# A Helical Minibinder Against a DUF4926 Domain

The strands and loops of the DUF4926 domain-containing protein from Kocuria present a chemically mixed surface, where hydrophobic side chains lie close to polar and charged ones. A partner must displace water from that surface and make up for the hydrogen bonds lost in doing so. The candidate here is a helical minibinder of 93 residues.

Target sequence: MTAAEKWMTDLSQIQPGDRLEIWDEFYESCIGTVGQVSHPLGVLWVLEAGTGVRRLFSFEDCRLRPAPLALAA

Starting binder sequence: MSLEDLSLKQRRNLLLGFKKIFRDLYKNGLISAEILKLADSLIDAAIEQIDKNPEVYSPKNFAKDAEVFAKYAKKYDSNGKFSLDEAIEKYAQ

This is the structural model for those sequences.
């Protein structure tokens, strides 16, 4: 059980390879793996799970929290 | 706006236009070489998605990425000359 339901408040710890759940103002959620993060710009690429599409997110336009990993139950 | 209505060719050309916009910001001393390199990398990733995965890189996802690029172009352009509508008219050919 790895679900952390609280939104992250300290984004300085985000690194490539982190798995995140990201929600934006368009009611779209994205679960994926961080591919590139720029803390000076406040943006990150996320490789969306299942599609492999890279999606760009701005820290100030979205909320992030750790994604649940697919768990072999 | 009409970002979601652009064809694949228009989307690709708009992204190339953003690369030129950030290069101009750098040449005008408004962003560092590090910021330019990061912007280039992010824009190139979007261009790659159009070229290799157009069926899954939806118009809606493109529009969201373009709005992020526009937000930072506007933020760093202290002269206030950047306009997304003008960039679309100029580059989304």
């Amino acid at each position: 059980m790895t679900a952390a339901e609280k939104w992250m408040t300290d984004l300085s710890q985000i690194q490539p390879g982190d798995r995140l759940e990201i929600w934006d103002e368009f009611y779209e959620s994205c679960i994926g793996t961080v591919g590139q993060v720029s803390h000076p710009l406040g943006v990150l690429w996320v490789l969306e799970a299942g599609t492999g599409v890279r999606r760009l997110f701005s820290f100030e336009d979205c909320r992030l929290r750790p994604a649940p990993l697919a768990l072999a139950a | 706006m009409s970002l979601e209505d652009l064809s694949l060719k228009q989307r690709r050309n708009l992204l190339l236009g953003f690369k030129k916009i950030f290069r101009d910001l750098y040449k005008n001393g408004l962003i560092s070489a590090e910021i330019l390199k990061l912007a280039d990398s992010l824009i190139d990733a979007a261009i790659e998605q159009i070229d290799k995965n157009p069926e899954v890189y939806s118009p809606k996802n493109f529009a969201k990425d373009a709005e992020v690029f526009a937000k930072y172009a506007k933020k760093y352009d202290s002269n206030g000359k950047f306009s997304l509508d003008e960039a679309i008219e100029k580059y989304a050919q």

All structures are computed models, and the binding outcomes drawn from them are predictions rather than measurements. Edits always refer to the binder, and each variant is compared with the working design, the best one so far. At first this is the starting binder, which has no reliable placement on the target and hence no assignable contacts.

## Helices 2 and 3

The first variant makes Glu48Asp and Gln49Asp in helix 2. Predicted binding is essentially unchanged. Asp49 forms a salt bridge with target Arg54, while Asp48 finds no lasting partner. The ion pair brings no evident net gain, and the edits are set aside.

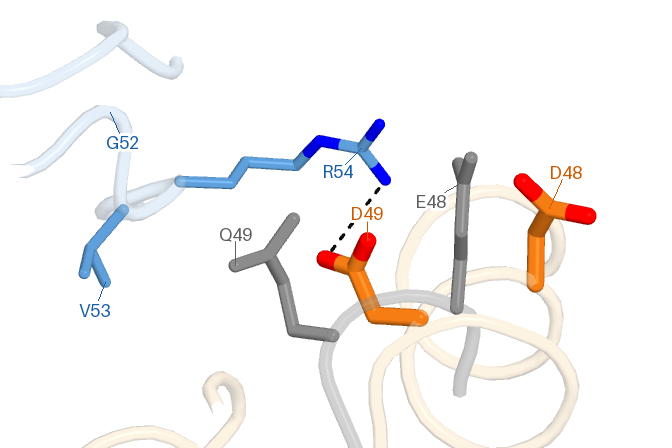
Glu48Asp and Gln49Asp near target Gly52, Val53 and Arg54, with old side chains gray, new ones orange and target residues blue. The close-ups each come from a single predicted structure, whose polar contacts are dashed; a bond that most other predictions lack is treated as absent in the text.

If Ala45Gly removes a methyl group from helix 2, predicted binding stays about level. The binder's placement remains uncertain, and alanine stays.

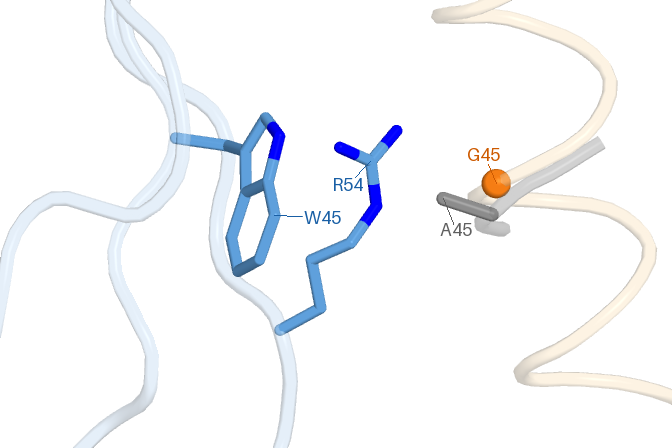
Ala45Gly beside target Trp45 and Arg54.

Relative to the working design, Ala45Gly together with Tyr76Ser in helix 3 is expected to bind about the same. With still no dependable placement, the result says little about either side chain, and neither edit is kept.

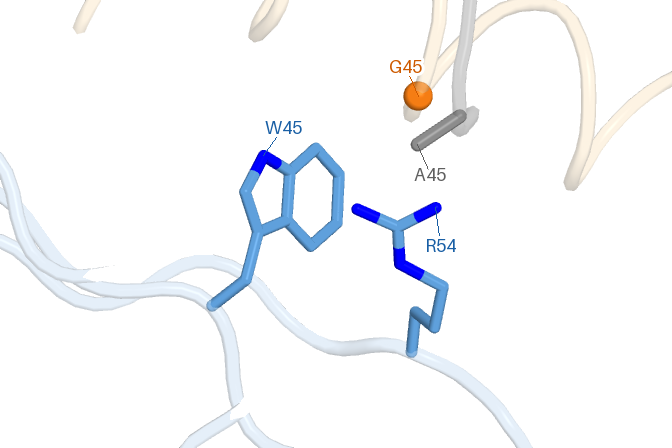
The Ala45Gly edit of this pair, with target Trp45 and Arg54.

The variant carrying Ser41Asn and Ala45Tyr in helix 2 and Lys71Arg in helix 3 is predicted to bind less tightly, and is dropped. Its geometry is too uncertain to suggest which edit is responsible.

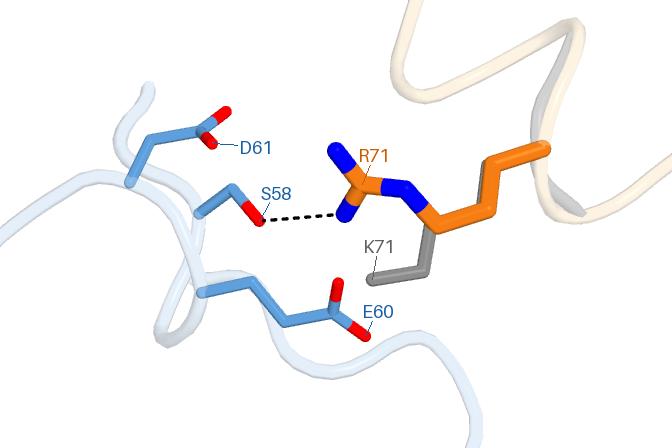
Lys71Arg near target Ser58, Glu60 and Asp61, with the old binder laid onto the new pose.

With Leu42Ile and Ala45Lys in helix 2 and the charge reversal Lys71Glu in helix 3, the binder underperforms the working design in prediction. Again there are no reliable contacts to explain the loss, and the starting sequence stands.

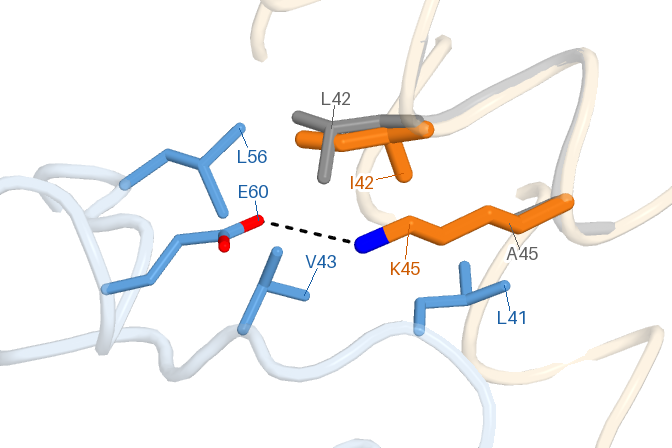
Leu42Ile and Ala45Lys with target Leu41, Val43, Leu56 and Glu60, the old binder superimposed on the new pose.

## Around the target's Ser38 and the adjoining loop

Consider Tyr76Phe, which removes a hydroxyl from helix 3. It makes no appreciable difference to predicted binding. Phe76 rests against target Leu41, a reasonable hydrophobic pairing that apparently adds too little, and the edit is not retained.

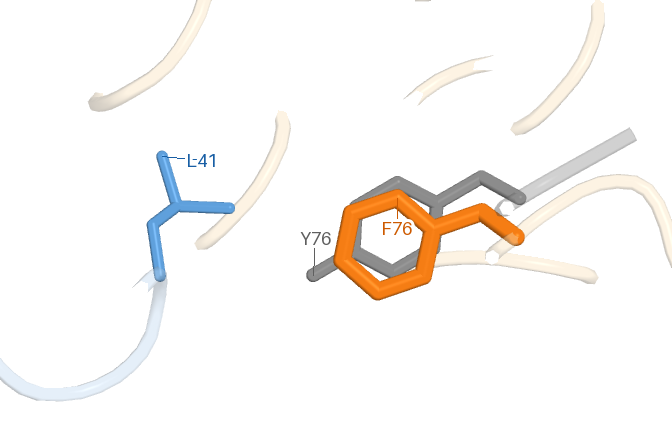
Tyr76Phe next to target Leu41.

If Leu38Asp puts a short carboxylate in place of a hydrophobic side chain in helix 2, predicted binding rises sharply. The binder now has a defined placement, with Asp38 lying against target Ser38 and hydrogen-bonding to it. A likely reason is that aspartate can satisfy the serine hydroxyl, which leucine could only cover. This variant becomes the working design.

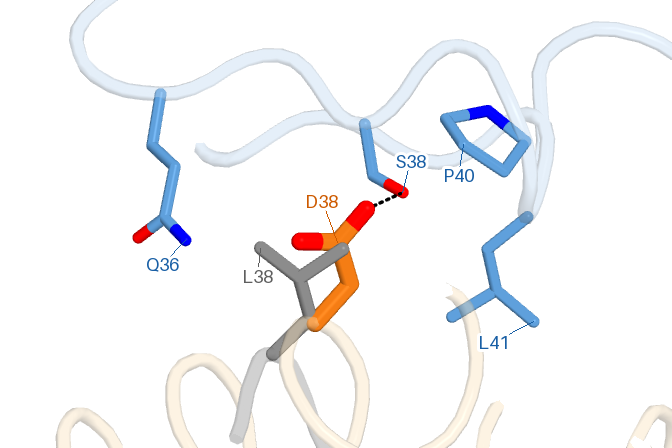
Leu38Asp among target Gln36, Ser38, Pro40 and Leu41.

## Along the target strand from Val53 to Leu56

The next variant combines Gln49Met, Val56Leu in the binder's loop, and Asn61Ser in helix 3. Gln49 packs against target Val53 and Arg54 and hydrogen-bonds to the latter's backbone. Val56 meets target Val53, and Asn61 grazes target Val53 and Arg55. Relative to the working design, the trio is expected to bind worse, and is rejected. Met49 keeps only the packing against target Arg54, while Leu56 and Ser61 merely brush target Val53. The lost hydrogen bond may contribute, although no edit is isolated.

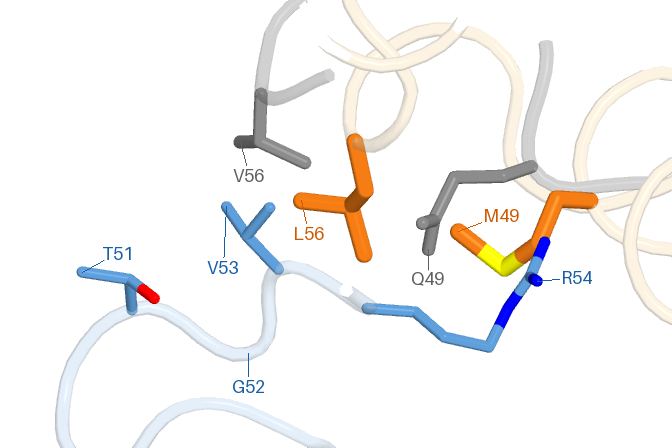
Gln49Met and Val56Leu beside target Thr51, Gly52, Val53 and Arg54.

Asp65Asn neutralizes a helix 3 residue that lies against target Trp45 and Leu56 and hydrogen-bonds to that leucine's backbone. This variant is predicted to bind about as tightly as the working design. Asn65 retains those contacts and adds a bond to the backbone of target Arg54, but binder Gln49 stops packing on that arginine. Gain and loss may cancel, and aspartate stays.

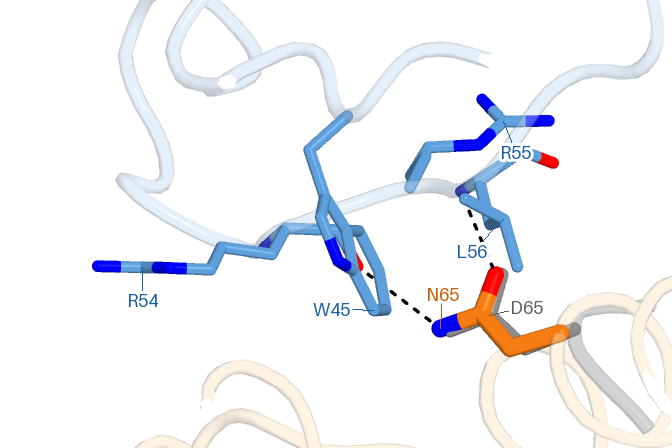
Asp65Asn with target Trp45, Arg54, Arg55 and Leu56.

## Polar contacts on both helices

Asp38Leu, Ser41Gln and Lys64His alter a set of polar contacts. Asp38 bonds to target Ser38 and Ser41 to target Gln36, while Lys64 forms salt bridges with target Asp24 and Glu28, close to the like charge of target Arg55. With these edits in place, the binder falls far below the working design in predicted binding, and they are discarded. It also loses its defined placement. Restoring Leu38 could be enough to explain this, given the effect of Leu38Asp alone, though the other edits may add to the damage.

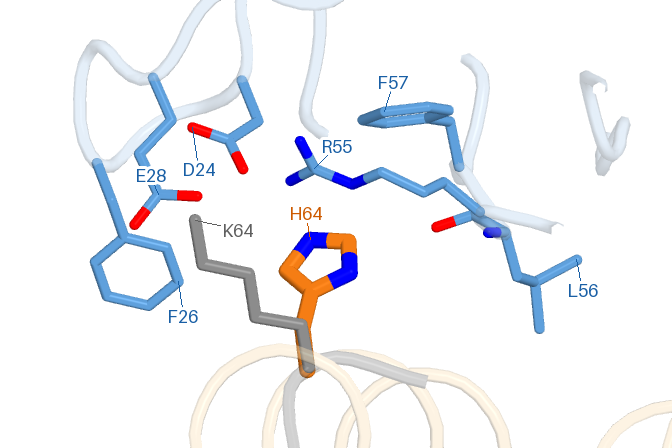
Lys64His near target Asp24, Phe26, Glu28 and Arg55.

## The target's Trp45 and Leu56 patch and its borders

Consider Leu42Phe with Ala45Val. Leu42 sits against target Gln36, Val43, Trp45 and Leu56, and Ala45 against the same tryptophan. Together the edits improve predicted binding, and both join the working design. Phe42 keeps leucine's partners, reaches target Val37, Ser38 and Leu44, and hydrogen-bonds through its backbone to target Trp45, on which Val45 also rests. Elsewhere, binder Ile35 meets target Leu41, and binder Tyr72 bonds to the backbone of target Gly42. The broad ring plausibly covers the patch more fully, but the credit belongs to the pair.

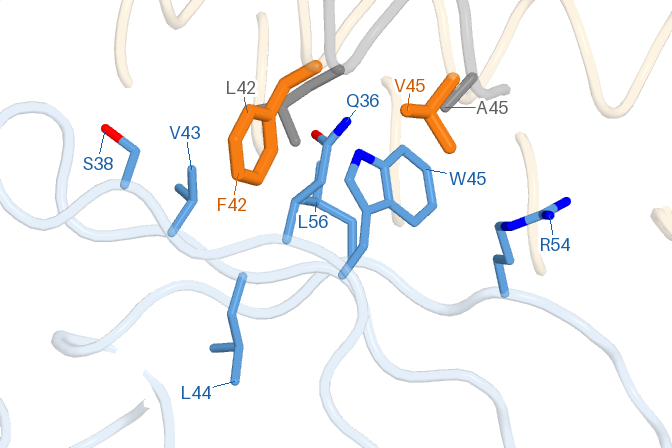
Leu42Phe and Ala45Val against target Gln36, Ser38, Val43, Trp45 and Leu56.

Phe69, in the binder's helix 3, leans on target Leu56. If Phe69Asp is made, predicted binding goes down, so phenylalanine stays. Asp69 holds no persistent contact. Although binder Tyr72 gains a bond to the backbone of target Leu41, helix 2 loses the Phe42 hydrogen bond and Ala46 packing to target Trp45, along with the Gln49 bond to target Arg54. The ring probably both covers the leucine and supports the neighboring helix.

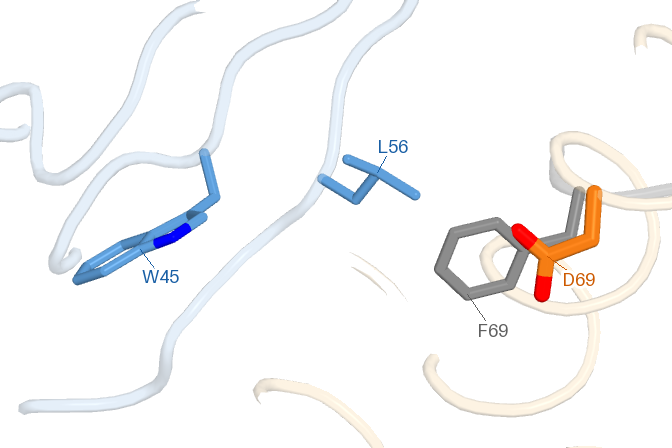
Phe69Asp beside target Trp45 and Leu56.

Phe42Tyr, Lys75Met and Tyr76Asp change the ring on this patch, a lysine paired with target Glu60, and a tyrosine that skims target Pro40 and Leu41. Relative to the working design, the variant is expected to bind far worse, and is dropped. Tyr42 keeps most of the packing and bonds to the backbone of target Gln36, Val37 and Ser38, but no longer to target Trp45. Met75 scarcely reaches target Glu60, and Asp76 has no stable partner. Burying a hydroxyl may cost more than its new bonds repay, though the missing salt bridge is also a candidate.

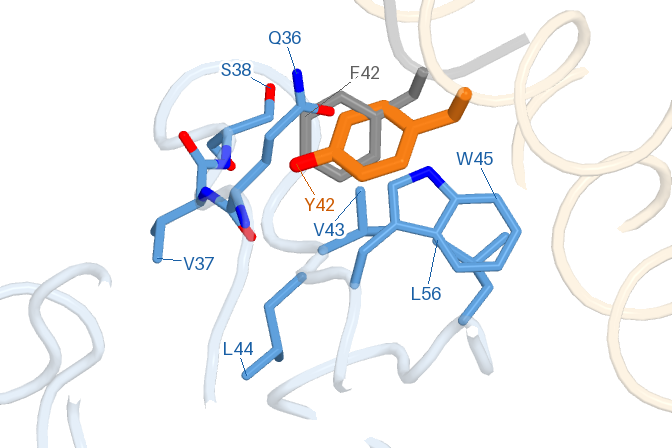
Phe42Tyr among target Gln36, Val37, Ser38, Val43 and Trp45.

Val45Ile enlarges a side chain resting on target Trp45. This variant is modeled as binding about as tightly as the working design, and is not adopted. Ile45 additionally touches target Gln36, while binder Lys64 loses its salt bridge to target Asp24. Extra hydrophobic bulk here seems to offer little.

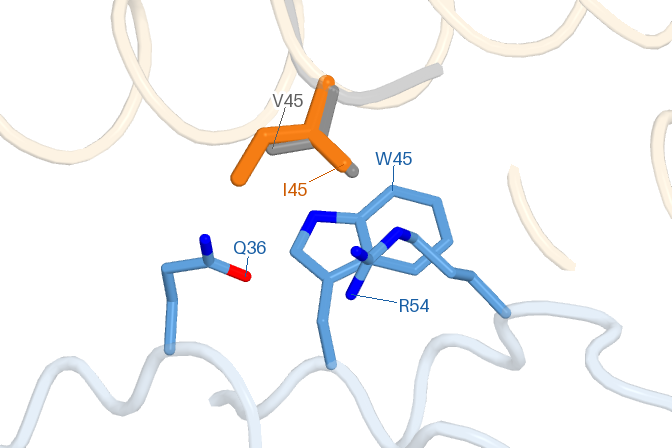
Val45Ile with target Gln36, Trp45 and Arg54.

Glu34Met, Val68Leu and Tyr72Phe come next. Glu34 contacts target Pro40, and Val68 contacts target Leu56. Tyr72 packs against target Leu41, Val43 and Ser58, hydrogen-bonding to that serine and to the backbone of target Gly42. With these edits, the binder is predicted to underperform the working design, which stands. Met34 still meets the proline and Leu68 extends to target Phe57 and Ser58, but Phe72 lacks tyrosine's hydrogen bonds. Binder Asp65 and Lys75 also lose their polar links to target Leu56 and Glu60, respectively. The added packing probably fails to repay these combined losses.

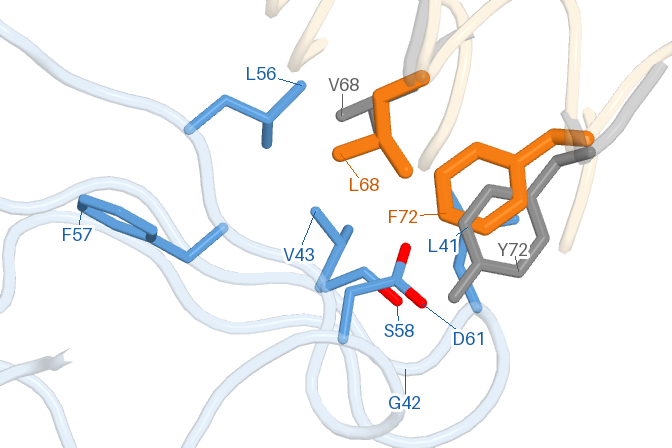
Tyr72Phe and Val68Leu near target Leu41, Gly42, Val43, Leu56, Phe57 and Ser58.

Now take Glu34Asp, Phe42Arg and Lys75Gln, at residues that respectively touch target Pro40, cover the hydrophobic patch and pair with target Glu60. The combination severely weakens predicted binding and is rejected. No reliable placement remains from which to read contacts. Forcing a charge onto the nonpolar patch is a plausible cause, though the edit at Lys75 may matter too.

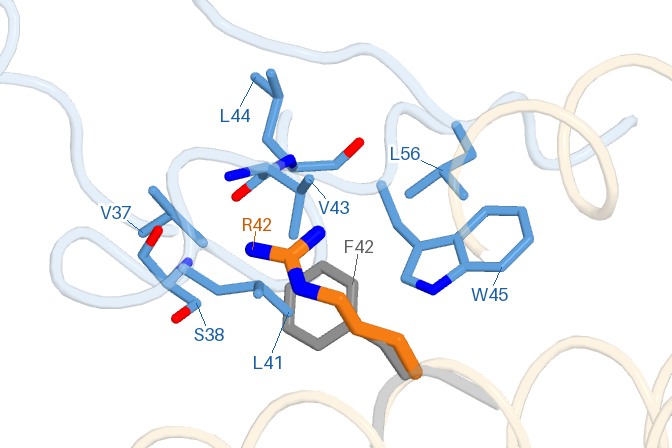
Phe42Arg with target Val43, Leu44, Trp45 and Leu56, the variant laid onto the earlier design's pose.

Val45Glu, Asp65Val and Tyr72Lys redistribute charge around the patch. Val45 rests on target Trp45, Asp65 lies over target Trp45 and Leu56 while bonding to the latter's backbone, and Tyr72 spans the target's Leu41 loop and Ser58. If all three edits are made, predicted binding goes up, and they are kept. Glu45 preserves the tryptophan contact while adding a hydrogen bond to target Gln36 and a salt bridge to target Arg54. Val65 keeps the packing without the hydrogen bond. Lys72 lies along target Leu41, bonds to its backbone and to target Ser58, and pairs with target Glu60. The set probably benefits from taking a charge off the hydrophobic patch and placing others beside opposite charges, although the individual contributions are unknown.

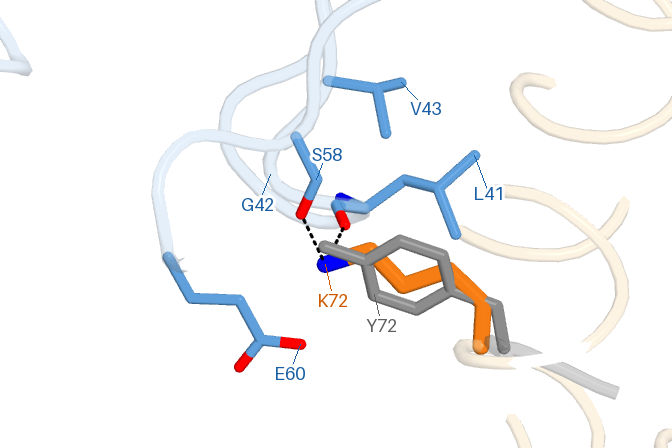
Tyr72Lys among target Leu41, Gly42, Val43, Ser58 and Glu60.

## The interface as a whole

The best design of the series carries Leu38Asp, Leu42Phe, Ala45Glu, Asp65Val and Tyr72Lys. It is predicted to bind far better than the start, with a confidently modeled interface.

Final binder sequence: MSLEDLSLKQRRNLLLGFKKIFRDLYKNGLISAEILKDADSFIDEAIEQIDKNPEVYSPKNFAKVAEVFAKKAKKYDSNGKFSLDEAIEKYAQ

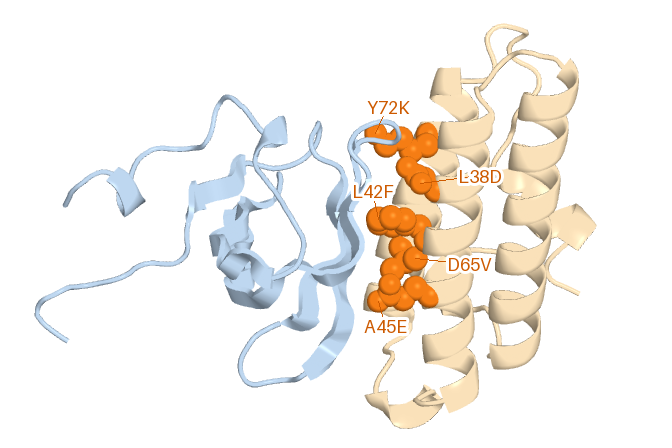
The final complex, with the target pale blue, the binder pale orange and side chains that differ from the start as orange spheres.

The predictions favor a hydrophobic center bordered by matched polar groups. The clearest single-edit evidence supports aspartate at binder position 38, facing target Ser38, and phenylalanine over aspartate at 69, facing target Leu56. Combined edits support phenylalanine at 42 and valine at 65 over target Trp45 and Leu56, glutamate at 45 beside target Arg54, and lysine at 72 reaching target Ser58 and Glu60. In the final model, binder lysines 60, 64, 71 and 75 also pair with the target's acidic residues.

The predictions disfavor leucine at 38 and a carboxylate at 69. Less certainly, because the edits come in groups, they disfavor tyrosine or arginine at 42 and the loss of polar contacts at 49, 72 and 75. Added contacts alone do not ensure better predicted binding: each side chain should suit the chemistry of the surface it covers.